# Fitting a nanobody to an archaeal NifU family protein

The starting design is a 124-residue nanobody whose three binding loops, CDR1, CDR2 and CDR3, rest against a largely helical face of an archaeal NifU family SUF system FeS assembly protein. All structures and binding outcomes here are computed, not measured.

Target sequence: MSWTYNDEVMDRYQNPVKNGRMDNCDIKIDEASTTCGDKVVLYIKTNGNKIEDMRWEGDGCILSVVSTDLFCENSIGKEIRSIKETDDLAFVENFPVKISPGRINCVLLPLRAFRRGAKEK

Starting nanobody: QVQLVESGGGLVQAGGSLRLSCAASGRTSGIFFMGWFRQAPGKEREFVAAIRWRGDTTYYADSVKGRFTISRDNAKNTVYLQMNSLKPEDTAVYYCAADRGFRVSRSDSDYDYWGQGTQVTVSS

The two are predicted to dock like this:
């Protein structure tokens, strides 16, 4: 029954919990999607090797918004290395609904942005 | 924001079987793994089993492989631990846990939400 998974995705799209800028962040990451023109900015505050807080701003499709908000929320308290070592398939499998091959890049946007940006000091 | 409630514990004879349940409620959209841990008196809490919330992948401690099976019922937001061929050393408080992490973990410090526990006692 597809309305149940749509409710979960739509609720987060309409009520994101980590959307907004962070003025005193330790790392700021800009990333553009290669698929649909989606853009995300990640704001990351760290405590040692762990994420203390992560927030985002962006312009994109429902999938990019929901994926980015989930990514930010779920990264809090986790080690940077652990997040970077998450493979693409495992990350997509965690998403609340099945993702067609043409939409995978929208879901992977925040993970790929993090991997590229967190390499820099 | 997520509540976990275990049930199904009790007293069982060695060689017997028991099924534990863990019902999840609240904001479950961010849960990626569900797991079971156990703690015997005077011992550290140890990993028992875990399952990917949106998939079939399961993970087990060596001490329970072949005897315990973790499963889920997405319609009920519930995870089960079927425990067969129980031994006295399986006696412990069993805890359900949920993890927002992107990869499975066997460390209790990585799990974000916990139930209050249910007692399993295996008599000889």
């Amino acid at each position: 029954m597809s309305w149940t998974y749509n409710d979960e995705v739509m609720d987060r799209y309409q009520n994101p919990v980590k959307n907004g800028r962070m003025d005193n962040c330790d790392i700021k990451i800009d990333e553009a999607s290669t698929t649909c023109g989606d853009k995300v900015v990640l704001y990351i505050k760290t405590n040692g090797n762990k994420i203390e807080d992560m927030r985002w701003e962006g312009d994109g499709c429902i999938l990019s918004v929901v994926s980015t908000d989930l990514f930010c929320e779920n990264s809090i308290g986790k080690e940077i290395r652990s997040i970077k070592e998450t493979d693409d398939l495992a990350f997509v499998e965690n998403f609340p609904v099945k993702i067609s091959p043409g939409r995978i890049n929208c879901v992977l946007l925040p993970l790929r942005a993090f991997r590229r940006g967190a390499k820099e000091k | 924001q997520v509540q976990l409630v275990e049930s199904g514990g009790g007293l069982v004879q060695a060689g017997g079987s028991l099924r534990l349940s863990c019902a999840a409620s609240g904001r479950t959209s961010g849960i990626f793994f569900m797991g079971w841990f156990r703690q015997a008196p005077g011992k550290e809490r140890e990993f028992v089993a875990a399952i990917r919330w949106r998939g079939d992948t399961t993970y087990y401690a060596d001490s329970v492989k072949g005897r315990f099976t973790i499963s889920r019922d997405n319609a009920k937001n519930t995870v089960y631990l079927q425990m067969n061929s129980l031994k006295p050393e399986d006696t412990a408080v069993y805890y359900c846990a949920a993890d927002r992490g992107f990869r499975v973990s066997r460390s209790d410090s990585d799990y974000d939400y916990w139930g209050q526990g249910t007692q399993v006692t295996v008599s000889s």

Numbering runs sequentially along each chain, not by an antibody scheme. CDR1 lies against the target's Glu8, Arg12, Asn74 and Asn94. CDR2 reaches target Glu8, Glu93, Asn94 and Pro96, while CDR3 meets the stretch from Phe71 to Phe91. Each design modifies the current lead, the best so far, and is compared with it.

## CDR1 and the helix around target Asn74

The binder's Gly30, in CDR1, makes a backbone hydrogen bond to target Asn74. How does Gly30Ile look for binding? Promising: predicted binding improves, and this becomes the current lead. Ile30 keeps the bond and packs against target Glu73, probably covering surface that glycine leaves bare. Binder Phe32 also gains contact with target Leu70, and binder Arg100 bonds to the Asn74 backbone.

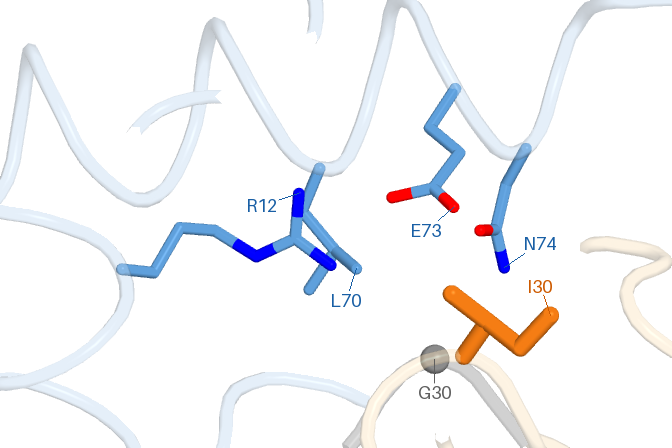
Gly30Ile near target Glu73 and Asn74, with the old side chain gray, the new one orange and target residues blue. Throughout, dashed lines are the polar contacts of just the one model drawn; the text goes by what most predictions agree on, which may be fewer bonds.

Binder Phe32 rests on target Leu70, Asn74 and Asn94. In CDR2, Arg54 forms a salt bridge with target Glu8, bonds to the Asn94 backbone and touches Pro96. Can you order Phe32Ile with Arg54Lys without losing binding? No, binding likely drops sharply. Ile32 retains only Asn94, and Lys54 only Pro96. Both side chains are shorter, and lysine has fewer hydrogen-bond donors, so either could be responsible.

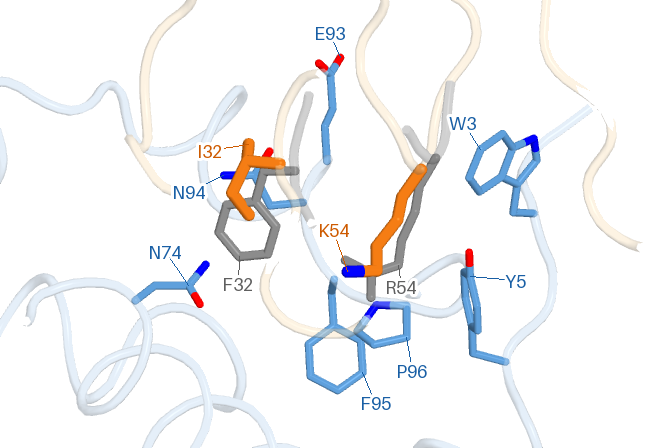
Arg54Lys and Phe32Ile with target Asn74, Asn94 and Pro96.

## The hydrophobic patch and the neighboring loops

In CDR3, Asp99 pairs with target Lys78, and Phe102 nestles among target Phe71, Asn74, Ser75, Ile83, Thr86 and Phe91. Is the Asp99His and Phe102His variant a stronger binder? No, it is predicted to be far weaker, with no reliable placement on the target. Losing a negative charge could hurt, as could putting a polar ring in a largely hydrophobic patch.

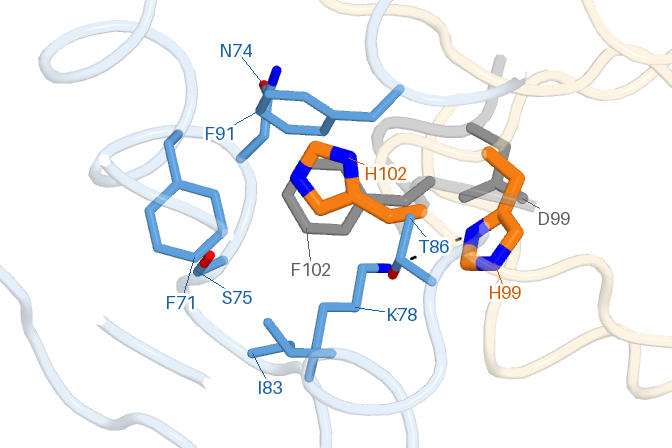
Phe102His and Asp99His with target Phe71, Lys78, Ile83 and Phe91.

The binder's Trp53, in CDR2, has no consistent contact with the target. How does Trp53Arg look? Poor: predicted binding deteriorates greatly, and the binding position becomes uncertain. The contacts do not explain this, though a residue can influence its loop without touching the target.

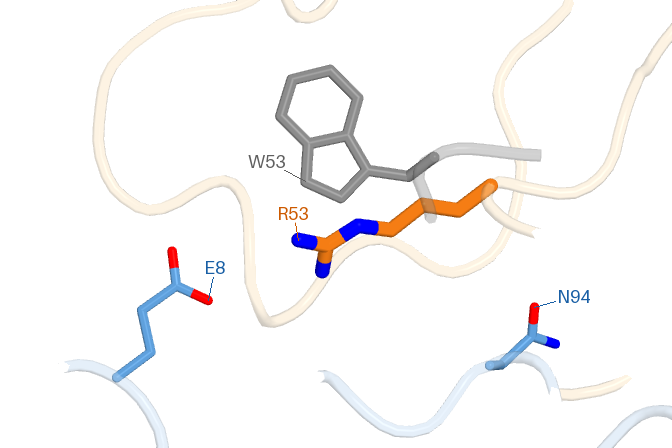
Trp53Arg near target Glu8 and Asn94.

Arg27 in CDR1 sits near the like-charged target Arg12 but also forms a salt bridge with target Glu73. Can you order Arg27Val without worry? No, binding likely drops. Val27 only grazes Arg12, and binder Phe32 loses target Leu70. The salt bridge seems to be worth more than relief from the repulsion.

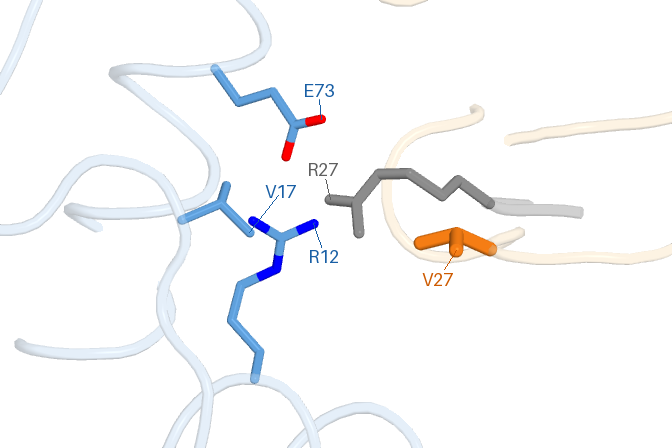
Arg27Val with target Arg12, Val17 and Glu73.

Binder Phe32 touches target Leu70, Asn74 and Asn94, while its neighbor Phe33 makes no lasting contact. Does Phe32Met with Phe33Tyr give a stronger binder? Yes, it is predicted to be stronger and becomes the current lead. Met32 keeps Leu70 and Asn94, and Tyr33 brushes target Ala90 and Asn94, although binder Arg52 loses its hydrogen bond to Asn94. Flexible methionine may fit more easily, or tyrosine's hydroxyl may suit this partly polar surface.

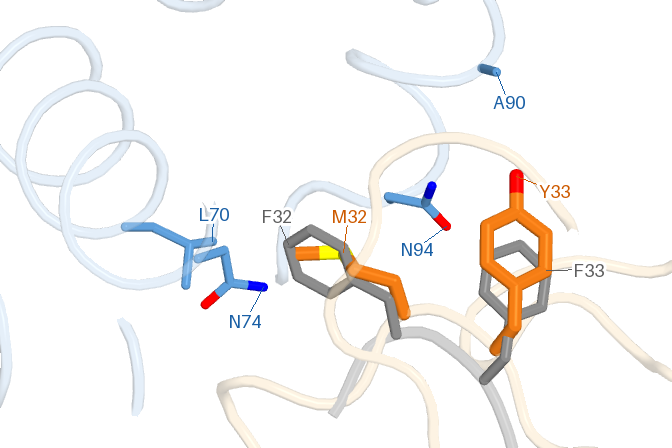
Phe32Met and Phe33Tyr with target Leu70, Asn74, Ala90 and Asn94.

Binder Met32 now lies on target Leu70 and Asn94. Arg52 in CDR2 touches target Ala90 and Asn94 and pairs with Glu93, and the backbone of Asp110 in CDR3 bonds to target Lys78. How do Met32Phe, Arg52Asn and Asp110Glu look together? Poor: predicted binding falls steeply, and no dependable complex emerges. With all three loops altered, the cause cannot be singled out.

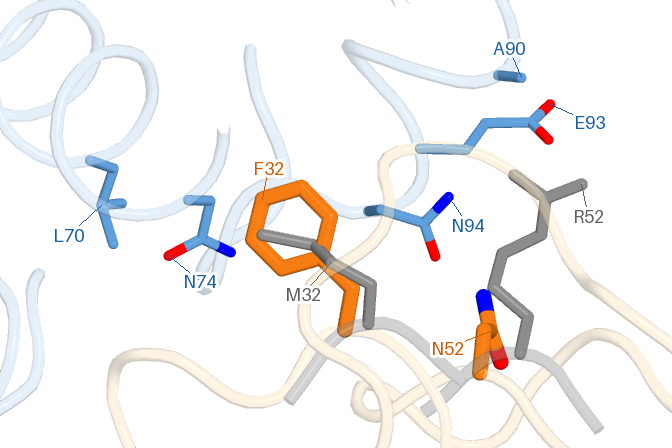
Met32Phe and Arg52Asn with target Leu70, Ala90, Glu93 and Asn94.

Binder Phe102 still occupies the patch formed by target Phe71, Ile83, Phe91 and their neighbors. Can you order Phe102Ile and keep binding? No, a large loss is expected, and the nanobody finds no convincing position. This lone substitution suggests that hydrophobicity is not enough: branched isoleucine probably cannot fill the space as a flat ring does.

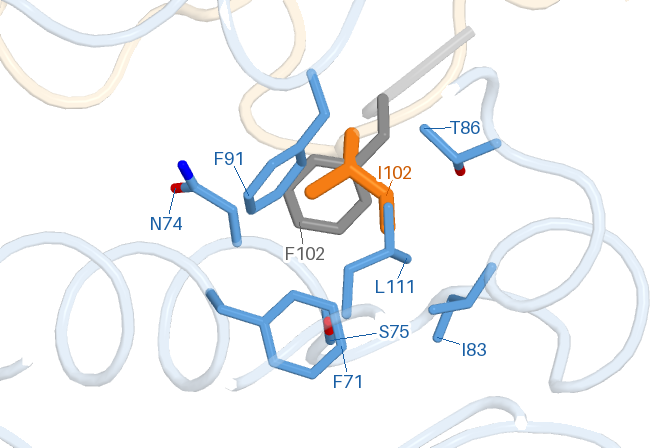
Phe102Ile with target Phe71, Ile83, Thr86 and Phe91.

Besides Phe102 in that patch, the binder has Met32 on target Leu70 and Asn94, and Arg54 engaging target Glu8, Asn94 and Pro96. Is a variant with Met32Ile, Arg54Phe and Phe102Tyr stronger? No, it is predicted to be much weaker, and its placement is unclear. Phenylalanine cannot make Arg54's salt bridge, tyrosine may bury a hydroxyl, and isoleucine has less reach than methionine. Any of these could contribute.

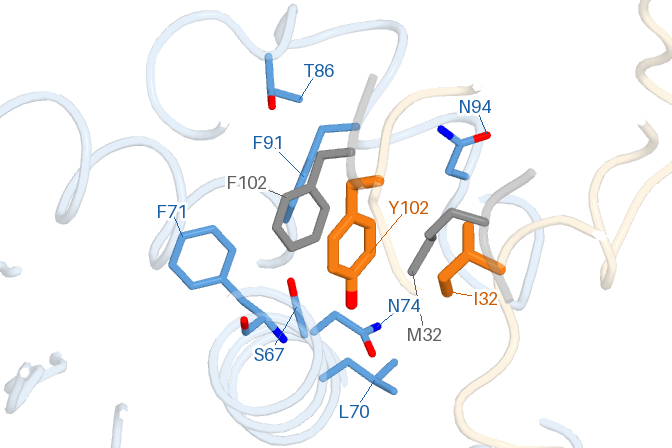
Phe102Tyr and Met32Ile with target Leu70, Phe71, Phe91 and Asn94.

## Charged residues around the rim

Binder Arg27 pairs with target Glu73 beside Arg12, and binder Trp53 still lacks a steady partner. How does Arg27Tyr with Trp53Arg look? Poor, with a large drop in predicted binding. Tyr27 hydrogen-bonds to Arg12 and Glu73, and Arg53 forms a salt bridge with target Glu8, but binder Arg54 loses its bond to the target's Asn94 backbone. The new contacts look attractive, yet apparently do not repay what is lost.

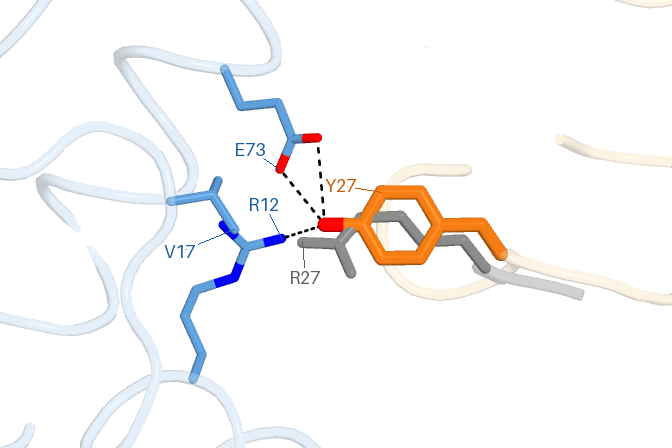
Arg27Tyr with target Arg12, Val17 and Glu73.

Binder Arg52 pairs with target Glu93. In CDR3, Arg103 lies on target Glu85 and Thr86, pairing with the former, and Asp110 bonds to target Lys78 through its backbone. Can you safely order Arg52Asp, Arg103Asp and Asp110Glu together? No, binding likely drops a long way. Glu110 keeps the backbone bond, but Asp52 only skims target Glu93 and Asn94, and Asp103 target Asp87 and Ala90. Placing acids beside target acids plausibly turns attraction into repulsion.

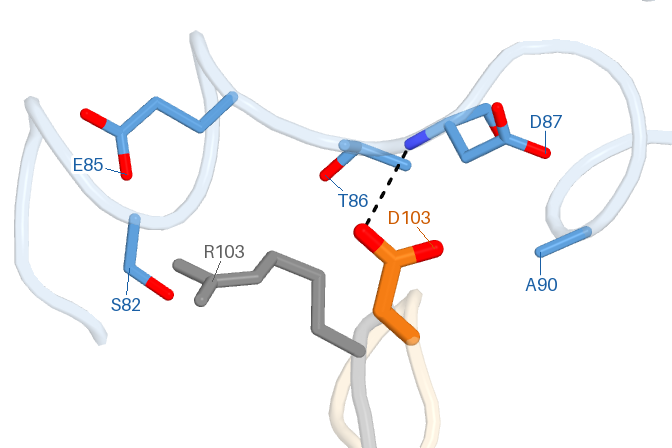
Arg103Asp with target Glu85, Thr86, Asp87 and Ala90.

Binder Arg52 contacts target Ala90, Glu93 and Asn94, and binder Phe102 fills the hydrophobic patch. Is the Arg52Lys and Phe102Pro variant stronger? No, it is predicted to be far weaker, without a trustworthy binding position. Proline removes the aromatic ring and constrains the backbone. That makes it the likelier cause, although lysine's effect is not isolated.

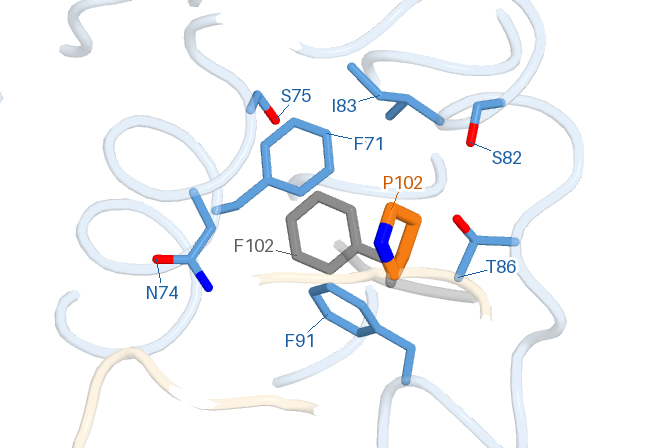
Phe102Pro, overlaid on the current lead's pose, with target Phe71, Ile83 and Phe91.

Binder Arg27 and Arg103 form salt bridges with target Glu73 and Glu85, respectively. How does Arg27Pro with Arg103Ser look? Poor: predicted binding deteriorates badly. Neither new residue stays in contact with the target, and binder Met32 loses target Leu70. Both salt bridges go unreplaced, and proline may also reshape CDR1.

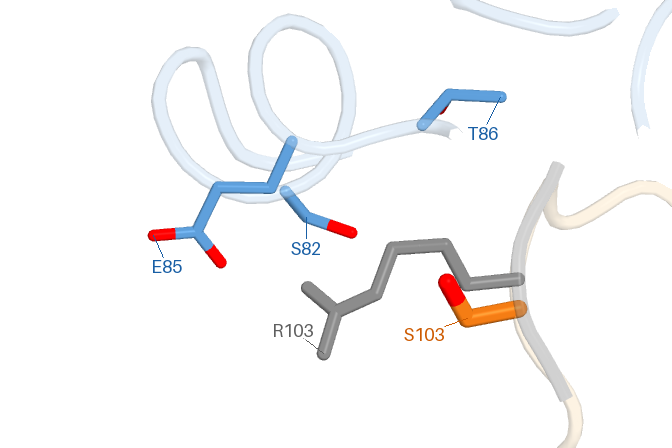
Arg103Ser with target Ser82, Glu85 and Thr86.

## CDR2, CDR3 and the surface around target Glu93

Binder Arg52 pairs with target Glu93, and binder Arg103 with target Glu85. Can you order Arg52Asn with Arg103Thr without losing binding? Yes, binding should improve, making this the current lead. Asn52 bonds to the Glu93 backbone, while Thr103 lightly touches target Thr86, Asp87, Ala90 and Asn94. Binder Arg54 gives up target Glu8 and the Asn94 backbone for backbone bonds to Glu93 and Phe95, and binder Thr28 bonds to Glu8.

The smaller side chains may let the loops settle differently, despite the lost salt bridges. Arg52Asn also appeared in a much poorer design, so the gain belongs to this combination.

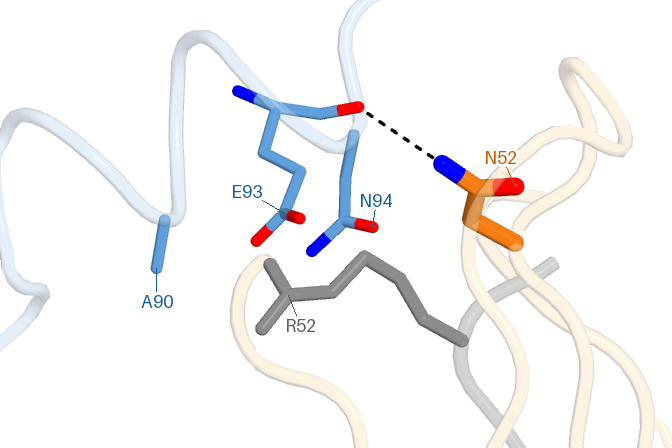
Arg52Asn with target Ala90, Glu93 and Asn94.

In this lead's CDR2, Trp53 grazes target Glu8, Asp56 grazes target Lys98, and Thr57 hydrogen-bonds to target Glu93. Do Trp53Arg, Asp56Glu and Thr57Arg give a stronger binder? Yes, predicted binding is stronger, and this becomes the current lead. Arg53 pairs with Glu8 and packs against target Asn94 and Pro96. Arg57 pairs with Glu93, though Glu56 brings a like charge close by. Binder Tyr33 gains a hydrogen bond to Asn94, while binder Thr28 and Asn52 lose their bonds to the target.

Why might Trp53Arg fit here after two poor showings? Perhaps because Arg52 is gone and Arg54 has left Glu8 free, although the three substitutions cannot be credited separately.

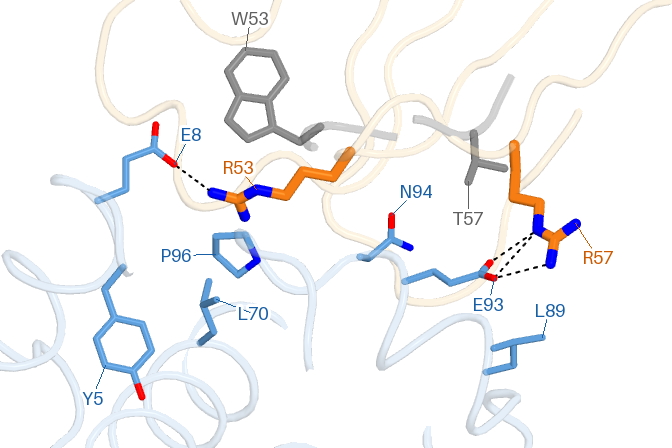
Trp53Arg and Thr57Arg with target Glu8, Glu93, Asn94 and Pro96.

## The contacts on either side of target Asn74

Binder Ile30 packs against target Glu73 and bonds to Asn74 through its backbone, while binder Phe102 sits in its patch. How does Ile30Met with Phe102Trp look? Poor: predicted binding deteriorates. Met30 keeps the bond but packs on Asn74 instead of Glu73. Trp102 gains target Leu70 but loses Ser75 and Ile83, perhaps because its larger ring sits differently. A new salt bridge from binder Glu56 to target Lys98 does not compensate.

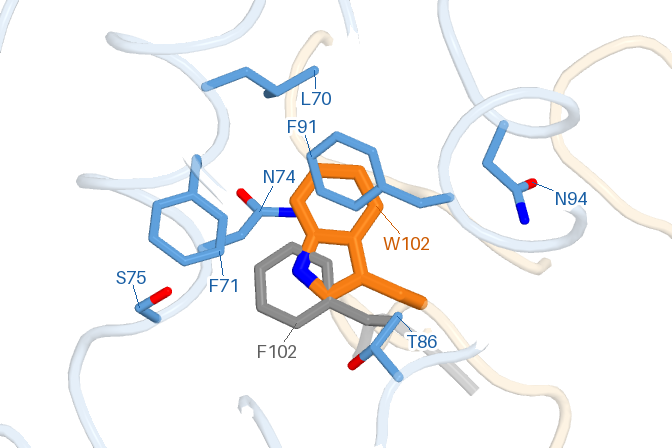
Phe102Trp with target Leu70, Phe71, Ser75 and Phe91.

## What this target wants from a binder

The best design carries Gly30Ile, Phe32Met, Phe33Tyr, Arg52Asn, Trp53Arg, Asp56Glu, Thr57Arg and Arg103Thr. It is predicted to bind far better than the starting nanobody, with a confidently modelled interface.

Its sequence: QVQLVESGGGLVQAGGSLRLSCAASGRTSIIMYMGWFRQAPGKEREFVAAINRRGERTYYADSVKGRFTISRDNAKNTVYLQMNSLKPEDTAVYYCAADRGFTVSRSDSDYDYWGQGTQVTVSS

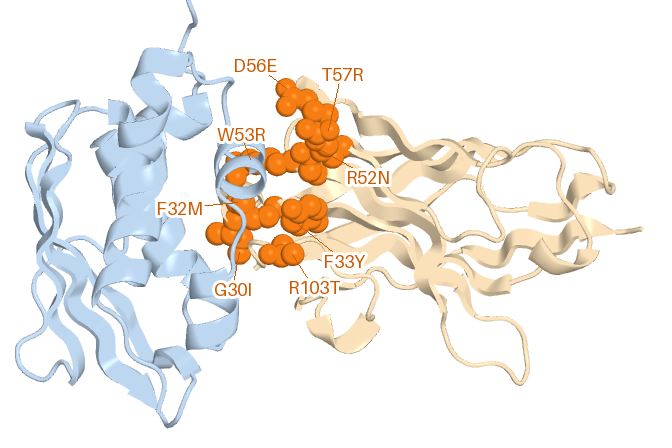
The final complex, with the target pale blue, the binder pale orange and side chains that differ from the start as orange spheres.

The predictions favor phenylalanine at binder position 102, against target Phe71, Ile83 and Phe91. Every design replacing it fares worse, though only isoleucine is tested alone. In CDR1, they favor Ile30 on target Glu73, Arg27 pairing with that same glutamate, and Met32 with Tyr33 over target Leu70 and Asn94.

In CDR2, they favor arginines in particular places: Arg53 at target Glu8, Arg57 at target Glu93, and Arg54 bonding to the target backbone at Val92, Glu93, Phe95 and Val97. This arrangement comes with small, neutral residues at binder positions 52 and 103. In CDR3, Arg100 bonds to the backbone of target Asn74 and Ile76, and Asp112 pairs with target Lys78.

The predictions argue against removing binder Arg27 or Arg54, putting acids at both 52 and 103, or introducing Arg53 into an otherwise unchanged CDR2. They favor judging each charge together with its neighbors, since an added salt bridge does not by itself make a better design.